Designing a nanobody against the 3-isopropylmalate dehydratase small subunit

The target was the small subunit of a bacterial 3-isopropylmalate dehydratase.

Target sequence: MKELNPLHPVRGRAWVFGDDVNTDVIHPPSFFSLDREVVKRGLFHEFNPELQPAIVPGDMIIGGRNFGCGSSRETSIQSLLLNRIAAIVAVDFARIFYRSATNNALPCVSFADPADRHRIKAGQRIELDFDTWTLHTDADDHIALEPPGAFVQRIWRAGGLLEILDKREKIGSG

Starting nanobody, numbered sequentially along the chain: QVQLQESGGGLVQAGGSLRLSCAASGSISRFIRAGWYRQAPGKQREFVAISSDNGAAHAGSVKGRFTISRDNAKNTVYLQMNSLEPEDTAVYYCNVDTERGEYWGQGTQVTVSA

Structure prediction before any mutation:
């Protein structure tokens, strides 16, 4: 079952990264597998193998510039989704990564002010509000985010690009 | 309602060890995640360690020196702190995530003298 509800606020703990987090950092090739559990366990494994076991559904990734750079890699998106990462908030994203994440309903949101990436610390509890486009911290900070265009928001709300195509009764052979 | 009580803090010389404990009481839901955070004077609260059912993660500044653990039968979370440095001086807070919400302890002072 896919979630078709409006974008509800998400809450979780922040895992903080710097600039140029590439697809090998997100998911190393040694964890390529048809076994979803292997793909899930590979999230950030060579960067910090302690990280994936500590992630709880709803947690968010905080990044800097050029998040998702490097080679296009489907398992990077798949691993993030399998670990139930609720969103990525960064200064900006590599174009192919952003498109792939969006098509799979993984929200990727930019800081309105790039310097605000430094106001979030690792392990801090945060809440992303998709109505006000703000990130709230447990230190009572309100951090402005850059709202994406309407079409991107529709994809996220529908649960992915394929969900939009199904709803429009895009009739082909199924 | 969950109440968290930290203990085990105090004054210790550099190179020493302390073990912090955080006992939970009250209407206890299952812990999804438990952790330790610290706040030094004039600084923001920072992550130290988190433990979930699947594992634990430690901040880079304490990795190899501090170890988080849990005793689920006692609803207690521990932080073993070895090779303490003056930079570890802070108030240490216990934090627990449950299905019903997040809870914080009152904090315990750790002071590491040179």
């Amino acid at each position: 079952m896919k979630e078709l509800n409006p974008l509800h606020p998400v809450r979780g703990r922040a895992w903080v990264f710097g600039d140029d987090v590439n697809t090998d950092v997100i998911h190393p090739p040694s964890f390529f597998s048809l076994d979803r559990e292997v793909v899930k366990r590979g999230l950030f494994h060579e960067f910090n193998p302690e990280l994936q076991p500590a992630i709880v559904p709803g947690d968010m990734i905080i990044g800097g510039r050029n998040f998702g750079c490097g080679s296009s890699r489907e398992t990077s998106i798949q691993s993030l989704l399998l670990n139930r990462i609720a969103a990525i908030v960064a200064v900006d994203f590599a174009r192919i990564f952003y498109r792939s994440a969006t098509n799979n309903a993984l929200p990727c949101v930019s800081f309105a002010d790039p310097a605000d990436r430094h106001r979030i610390k690792a392990g801090q509890r945060i809440e992303l509000d998709f109505d006000t486009w703000t990130l709230h911290t447990d230190a009572d900070d309100h951090i402005a985010l850059e709202p994406p265009g309407a079409f991107v928001q529709r994809i996220w709300r529908a649960g992915g690009l394929l969900e939009i195509l199904d709803k429009r009764e895009k009739i082909g052979s199924g | 309602q969950v109440q968290l009580q930290e203990s085990g803090g105090g004054l210790v010389q550099a190179g020493g060890s302390l073990r912090l404990s955080c006992a939970a009481s009250g209407s206890i839901s299952r812990f999804i995640r438990a952790g330790w955070y610290r706040q030094a004077p004039g600084k923001q609260r920072e992550f130290v360690a988190i433990s979930s059912d699947n594992g634990a993660a430690h901040a880079g500044s304490v990795k190899g020196r501090f170890t988080i653990s849990r005793d689920n039968a006692k609803n207690t979370v521990y932080l073993q702190m070895n090779s303490l440095e003056p930079e570890d001086t802070a108030v240490y807070y216990c934090n627990v995530d449950t299905e019903r919400g997040e809870y914080w302890g009152q904090g315990t002072q750790v002071t590491v003298s040179a």

All structures and mutation effects came from computation, with none measured by experiment.

Round 1 tried Arg33Pro in CDR1, and predicted binding was weaker than for the starting design. Despite lying near the like charge of target Arg13, the arginine had packed against Arg13 and Val56, formed a salt bridge with Asp59 and hydrogen-bonded to the backbone of Ala54. The variant could not be placed reliably on the target. Proline offers neither a charge nor a hydrogen-bond donor, and it may also have distorted the loop.

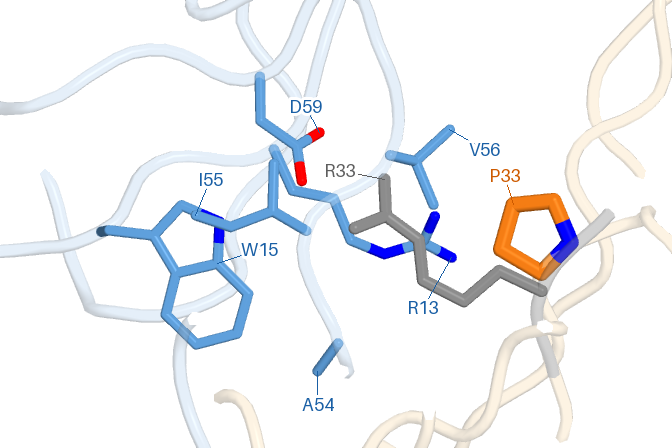
Arg33Pro, with the old side chain in gray, the new one in orange and target residues including Arg13, Ala54, Val56 and Asp59 in blue. Each close-up shows one of several predicted models, with close polar atoms joined by dashes; the text counts only contacts that most of the models share.

In round 2, His58Asn in CDR2 was computed to be unfavorable. The histidine had hydrogen-bonded to target Glu50 through its backbone and its side chain, whereas the variant's binding mode was uncertain. Asparagine can also donate hydrogen bonds, so the reach and geometry of histidine probably mattered.

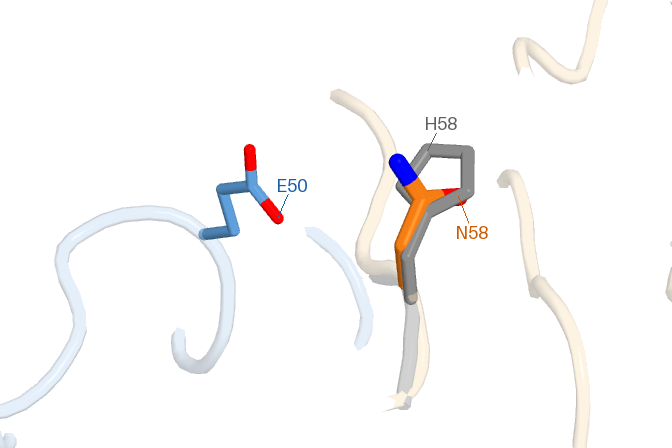
His58Asn beside target Glu50.

Round 3 introduced Asn95Trp in CDR3, which was inferior by the score. The small amide had made a hydrogen bond to target Arg13. No dependable complex emerged with tryptophan, whose bulky ring may have crowded the site while giving the arginine no comparable acceptor.

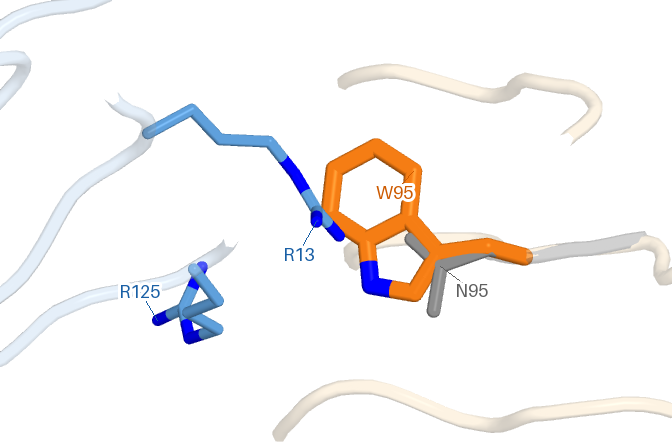
Asn95Trp laid onto the earlier design's pose, with target Arg13 and Arg125.

Asp97Gln, also in CDR3, weakened predicted binding in round 4. The aspartate had formed salt bridges with target Arg13 and Arg125, and without it the nanobody's position was unclear. Glutamine is polar but neutral, which suggested that polarity could not stand in for a negative charge beside these arginines.

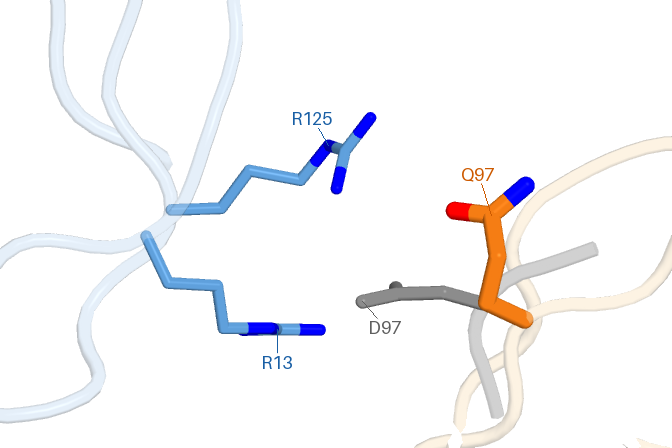
Asp97Gln overlaid on the earlier pose, near target Arg13 and Arg125.

Round 5 tested Asp97Tyr, and it was computed to be unfavorable. An aromatic ring can stack against arginine, but the model gave no trustworthy arrangement in which tyrosine replaced the salt bridges to target Arg13 and Arg125. Lost charge was again a likely cause, perhaps compounded by bulk.

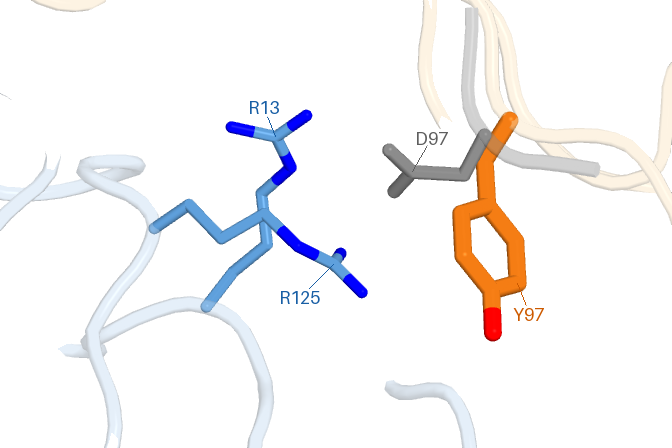
Asp97Tyr placed on the earlier pose, with target Arg13 and Arg125.

With Glu102Lys in CDR3, the round 6 design was inferior by the score. The glutamate had made a salt bridge with target Arg13 and rested against Arg125. The lysine's contacts could not be assigned with confidence, but reversing the charge presumably turned attraction into repulsion.

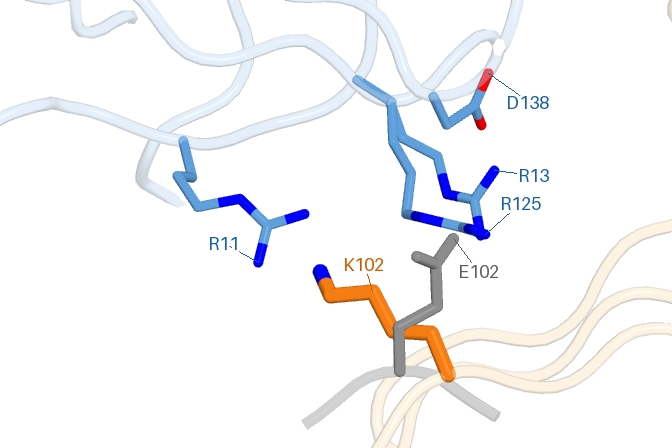
Glu102Lys among target Arg11, Arg13, Arg125 and Asp138.

Round 7 made the mutation Glu102Arg, and predicted binding was weaker. Like lysine, arginine could not reproduce the glutamate's salt bridge to target Arg13, and it left the docking unresolved. The shared result pointed to positive charge, more than side-chain shape, as the problem.

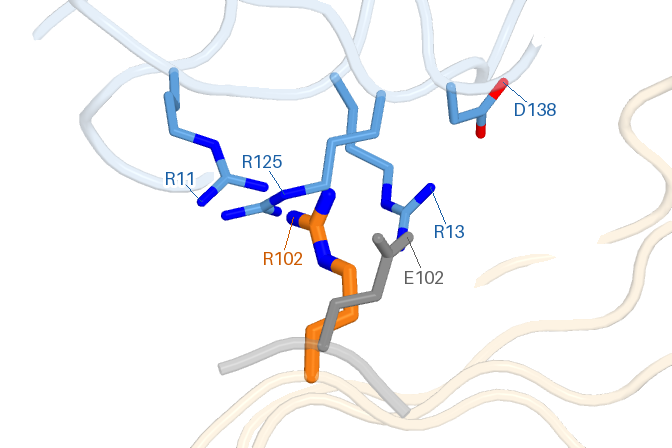
Glu102Arg superimposed on the earlier pose, with target Arg11, Arg13, Arg125 and Asp138.

In round 8, Asp97Thr was computed to be unfavorable. It removed the carboxylate that had paired with target Arg13 and Arg125, and no reliable interface was predicted. Threonine is close to aspartate in size, so bulk alone was a poor explanation for the results here. What glutamine, tyrosine and threonine all lacked was negative charge. The starting nanobody remained the working design.

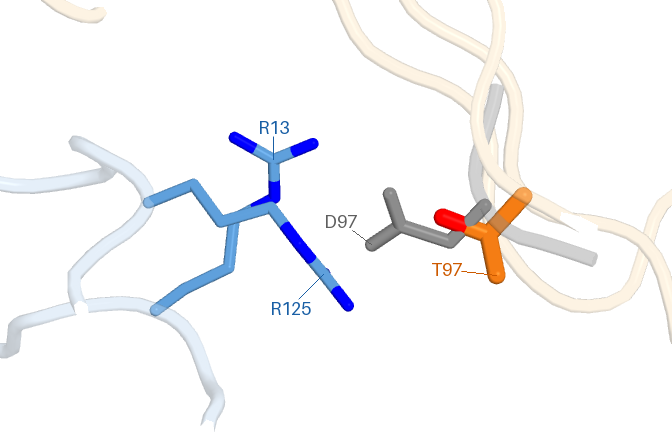
Asp97Thr laid onto the earlier pose, beside target Arg13 and Arg125.

Round 9 brought Ser52Thr in CDR2, which was superior by the score. The serine had hydrogen-bonded to the backbone of target Pro53. Threonine kept that bond and also packed against target Ala54. Its extra methyl group probably supplied nonpolar contact without displacing the hydroxyl, and the mutation entered the working design.

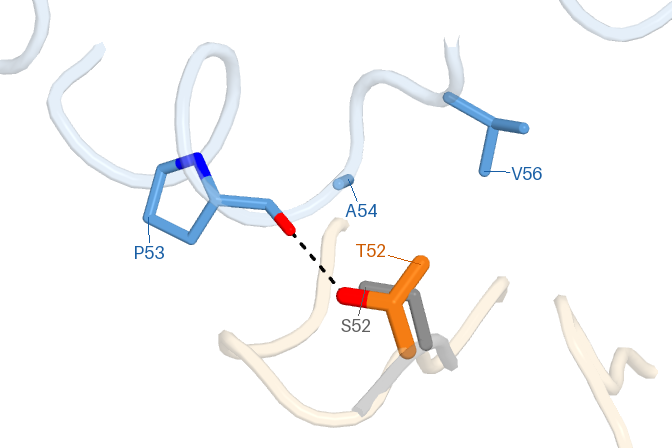
Ser52Thr with target Pro53, Ala54 and Val56.

Gly55Arg in CDR2 followed in round 10, and predicted binding was much weaker than for the working design. The glycine had only grazed target Pro53, so lost contacts did not explain the drop, and the variant had no well-defined placement. The loop may have needed glycine's backbone freedom, or there may have been no room for a long, charged side chain. Glycine was retained.

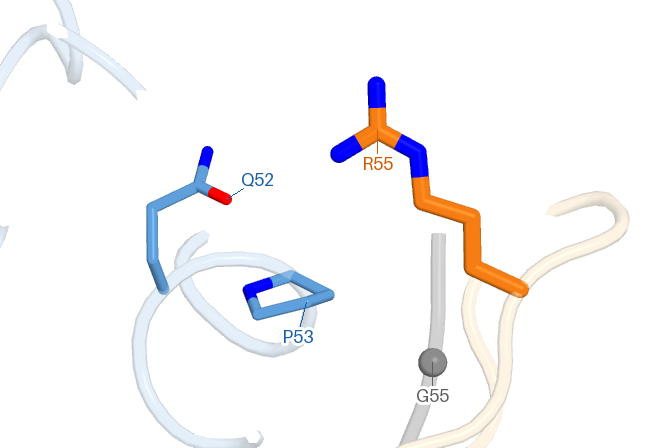
Gly55Arg near target Gln52 and Pro53.

In round 11, Ala57Val in CDR2 was computed to be favorable. Alanine had lain against target Trp15 and Glu50, and valine preserved those contacts while reaching Ala54 as well. The nanobody's framework residue Phe47 also came to rest on target Trp15. A modestly larger hydrophobic side chain seemed to fill out the packing around that ring. The working design now carried Ser52Thr/Ala57Val.

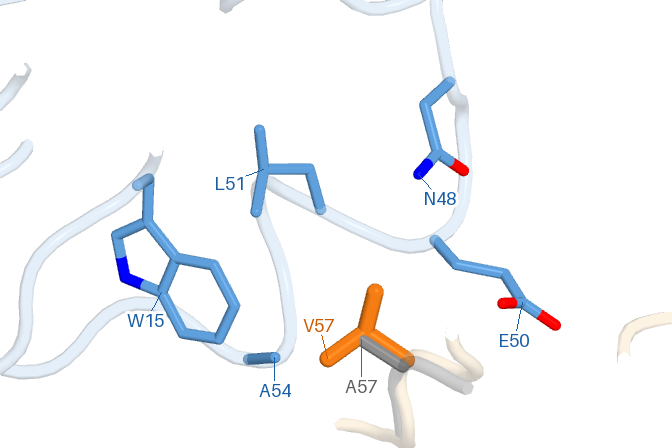
Ala57Val with target residues including Trp15, Glu50 and Ala54.

Round 12 tried Thr52Leu, which was far inferior by the score. Threonine had combined a hydrogen bond to the backbone of target Pro53 with packing against Ala54, while leucine yielded no convincing bound structure. Leucine is larger and lacks the hydroxyl common to serine and threonine, and either difference could have been responsible. Threonine stayed.

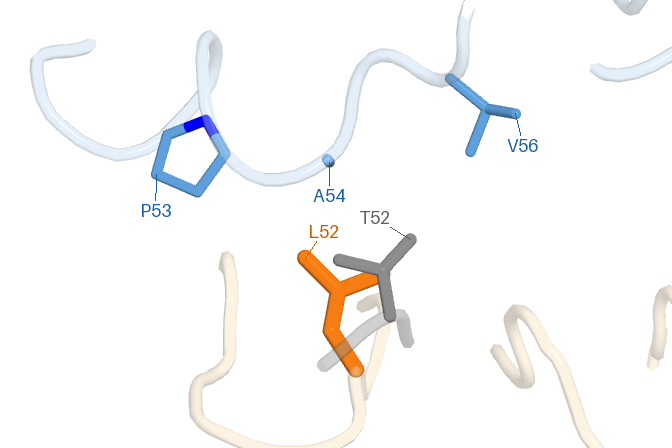
Thr52Leu with target Pro53, Ala54 and Val56.

Round 13 applied Glu102Lys to the updated working design, where it was computed to be strongly unfavorable. Here the glutamate had a salt bridge with target Arg13 but also sat near the negative charge of target Asp138. Lysine might have been expected to suit that aspartate, yet the complex again became uncertain. Attraction to the arginine apparently outweighed any repulsion from Asp138, and glutamate was kept.

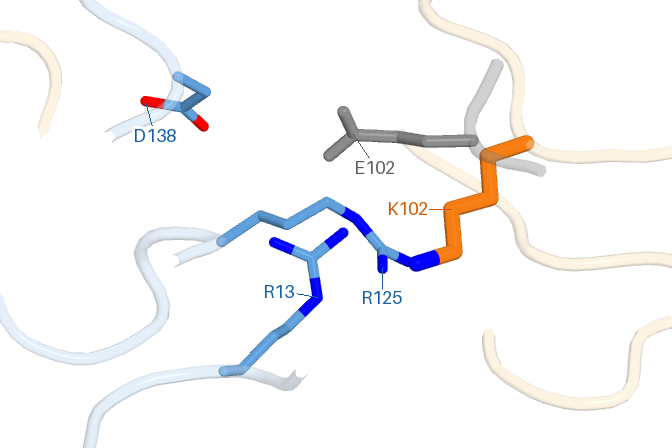
Glu102Lys overlaid on the earlier pose, with target Arg13, Arg125 and Asp138.

With His58Tyr in round 14, predicted binding was much weaker. The histidine's backbone and side-chain hydrogen bonds to target Glu50 gave way to a glancing contact. Elsewhere, nanobody Lys63 gained a salt bridge with Glu50, while nanobody Phe47 lost its packing against target Trp15. The larger ring may have shifted the interface, at a cost the new salt bridge did not repay. As with asparagine, histidine's particular fit seemed hard to replace, and the mutation was dropped.

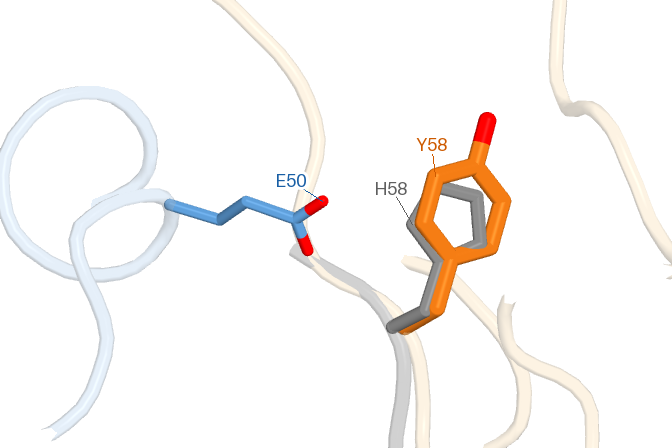
His58Tyr beside target Glu50.

Round 15 introduced Asn54Arg in CDR2, and the result was superior by the score. Asparagine had simply packed against target Pro53. Arginine maintained that contact and added hydrogen bonds to the backbone of target Pro53 and Ile55, probably because its long side chain could bring donors to carbonyl oxygens that asparagine did not reach. The mutation was carried forward.

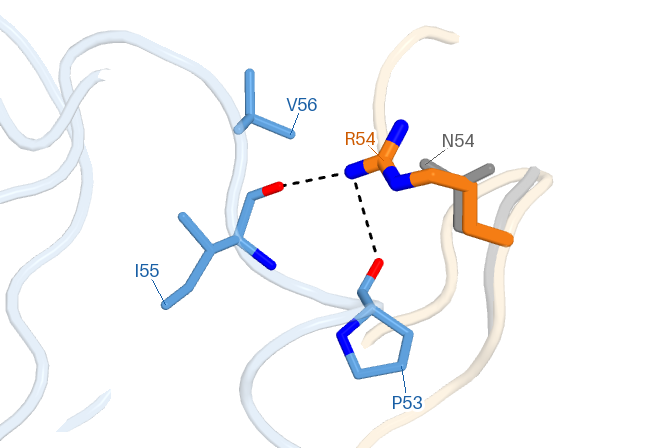
Asn54Arg with target Pro53, Ile55 and Val56.

The best design overall was Ser52Thr/Asn54Arg/Ala57Val, with every change in CDR2. Its predicted binding was much stronger than that of the starting nanobody, and its interface was modelled with confidence.

Final sequence: QVQLQESGGGLVQAGGSLRLSCAASGSISRFIRAGWYRQAPGKQREFVAISTDRGAVHAGSVKGRFTISRDNAKNTVYLQMNSLEPEDTAVYYCNVDTERGEYWGQGTQVTVSA

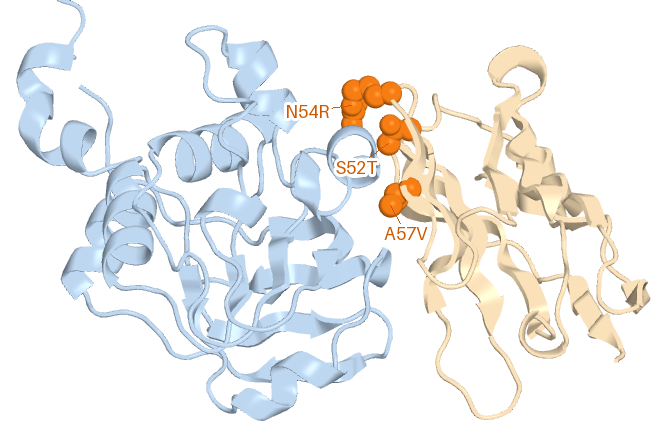
The whole final complex, with the target in pale blue, the nanobody in pale orange and the side chains that differ from the start as orange spheres.

Taken together, the predictions favored a binder that met target Arg13 and Arg125 with acidic side chains at positions 97 and 102, supported by a small hydrogen-bonding residue at 95. They also favored keeping binder Arg33 opposite target Asp59 and binder His58 opposite target Glu50. The binder's Ile32, Tyr37, Phe47 and Ile50 contributed further contacts, although these positions were never varied.

The predicted gains came from adding contacts while preserving existing ones. Position 52 was best served by a small side chain with a hydroxyl and a methyl group, position 54 by a long hydrogen-bond donor facing the target backbone, and position 57 by a compact hydrophobic residue beside target Trp15 and Ala54. The predictions argued against proline at 33, leucine at 52, arginine in place of Gly55, asparagine or tyrosine at 58, tryptophan at 95, neutral residues at 97 and positive charge at 102.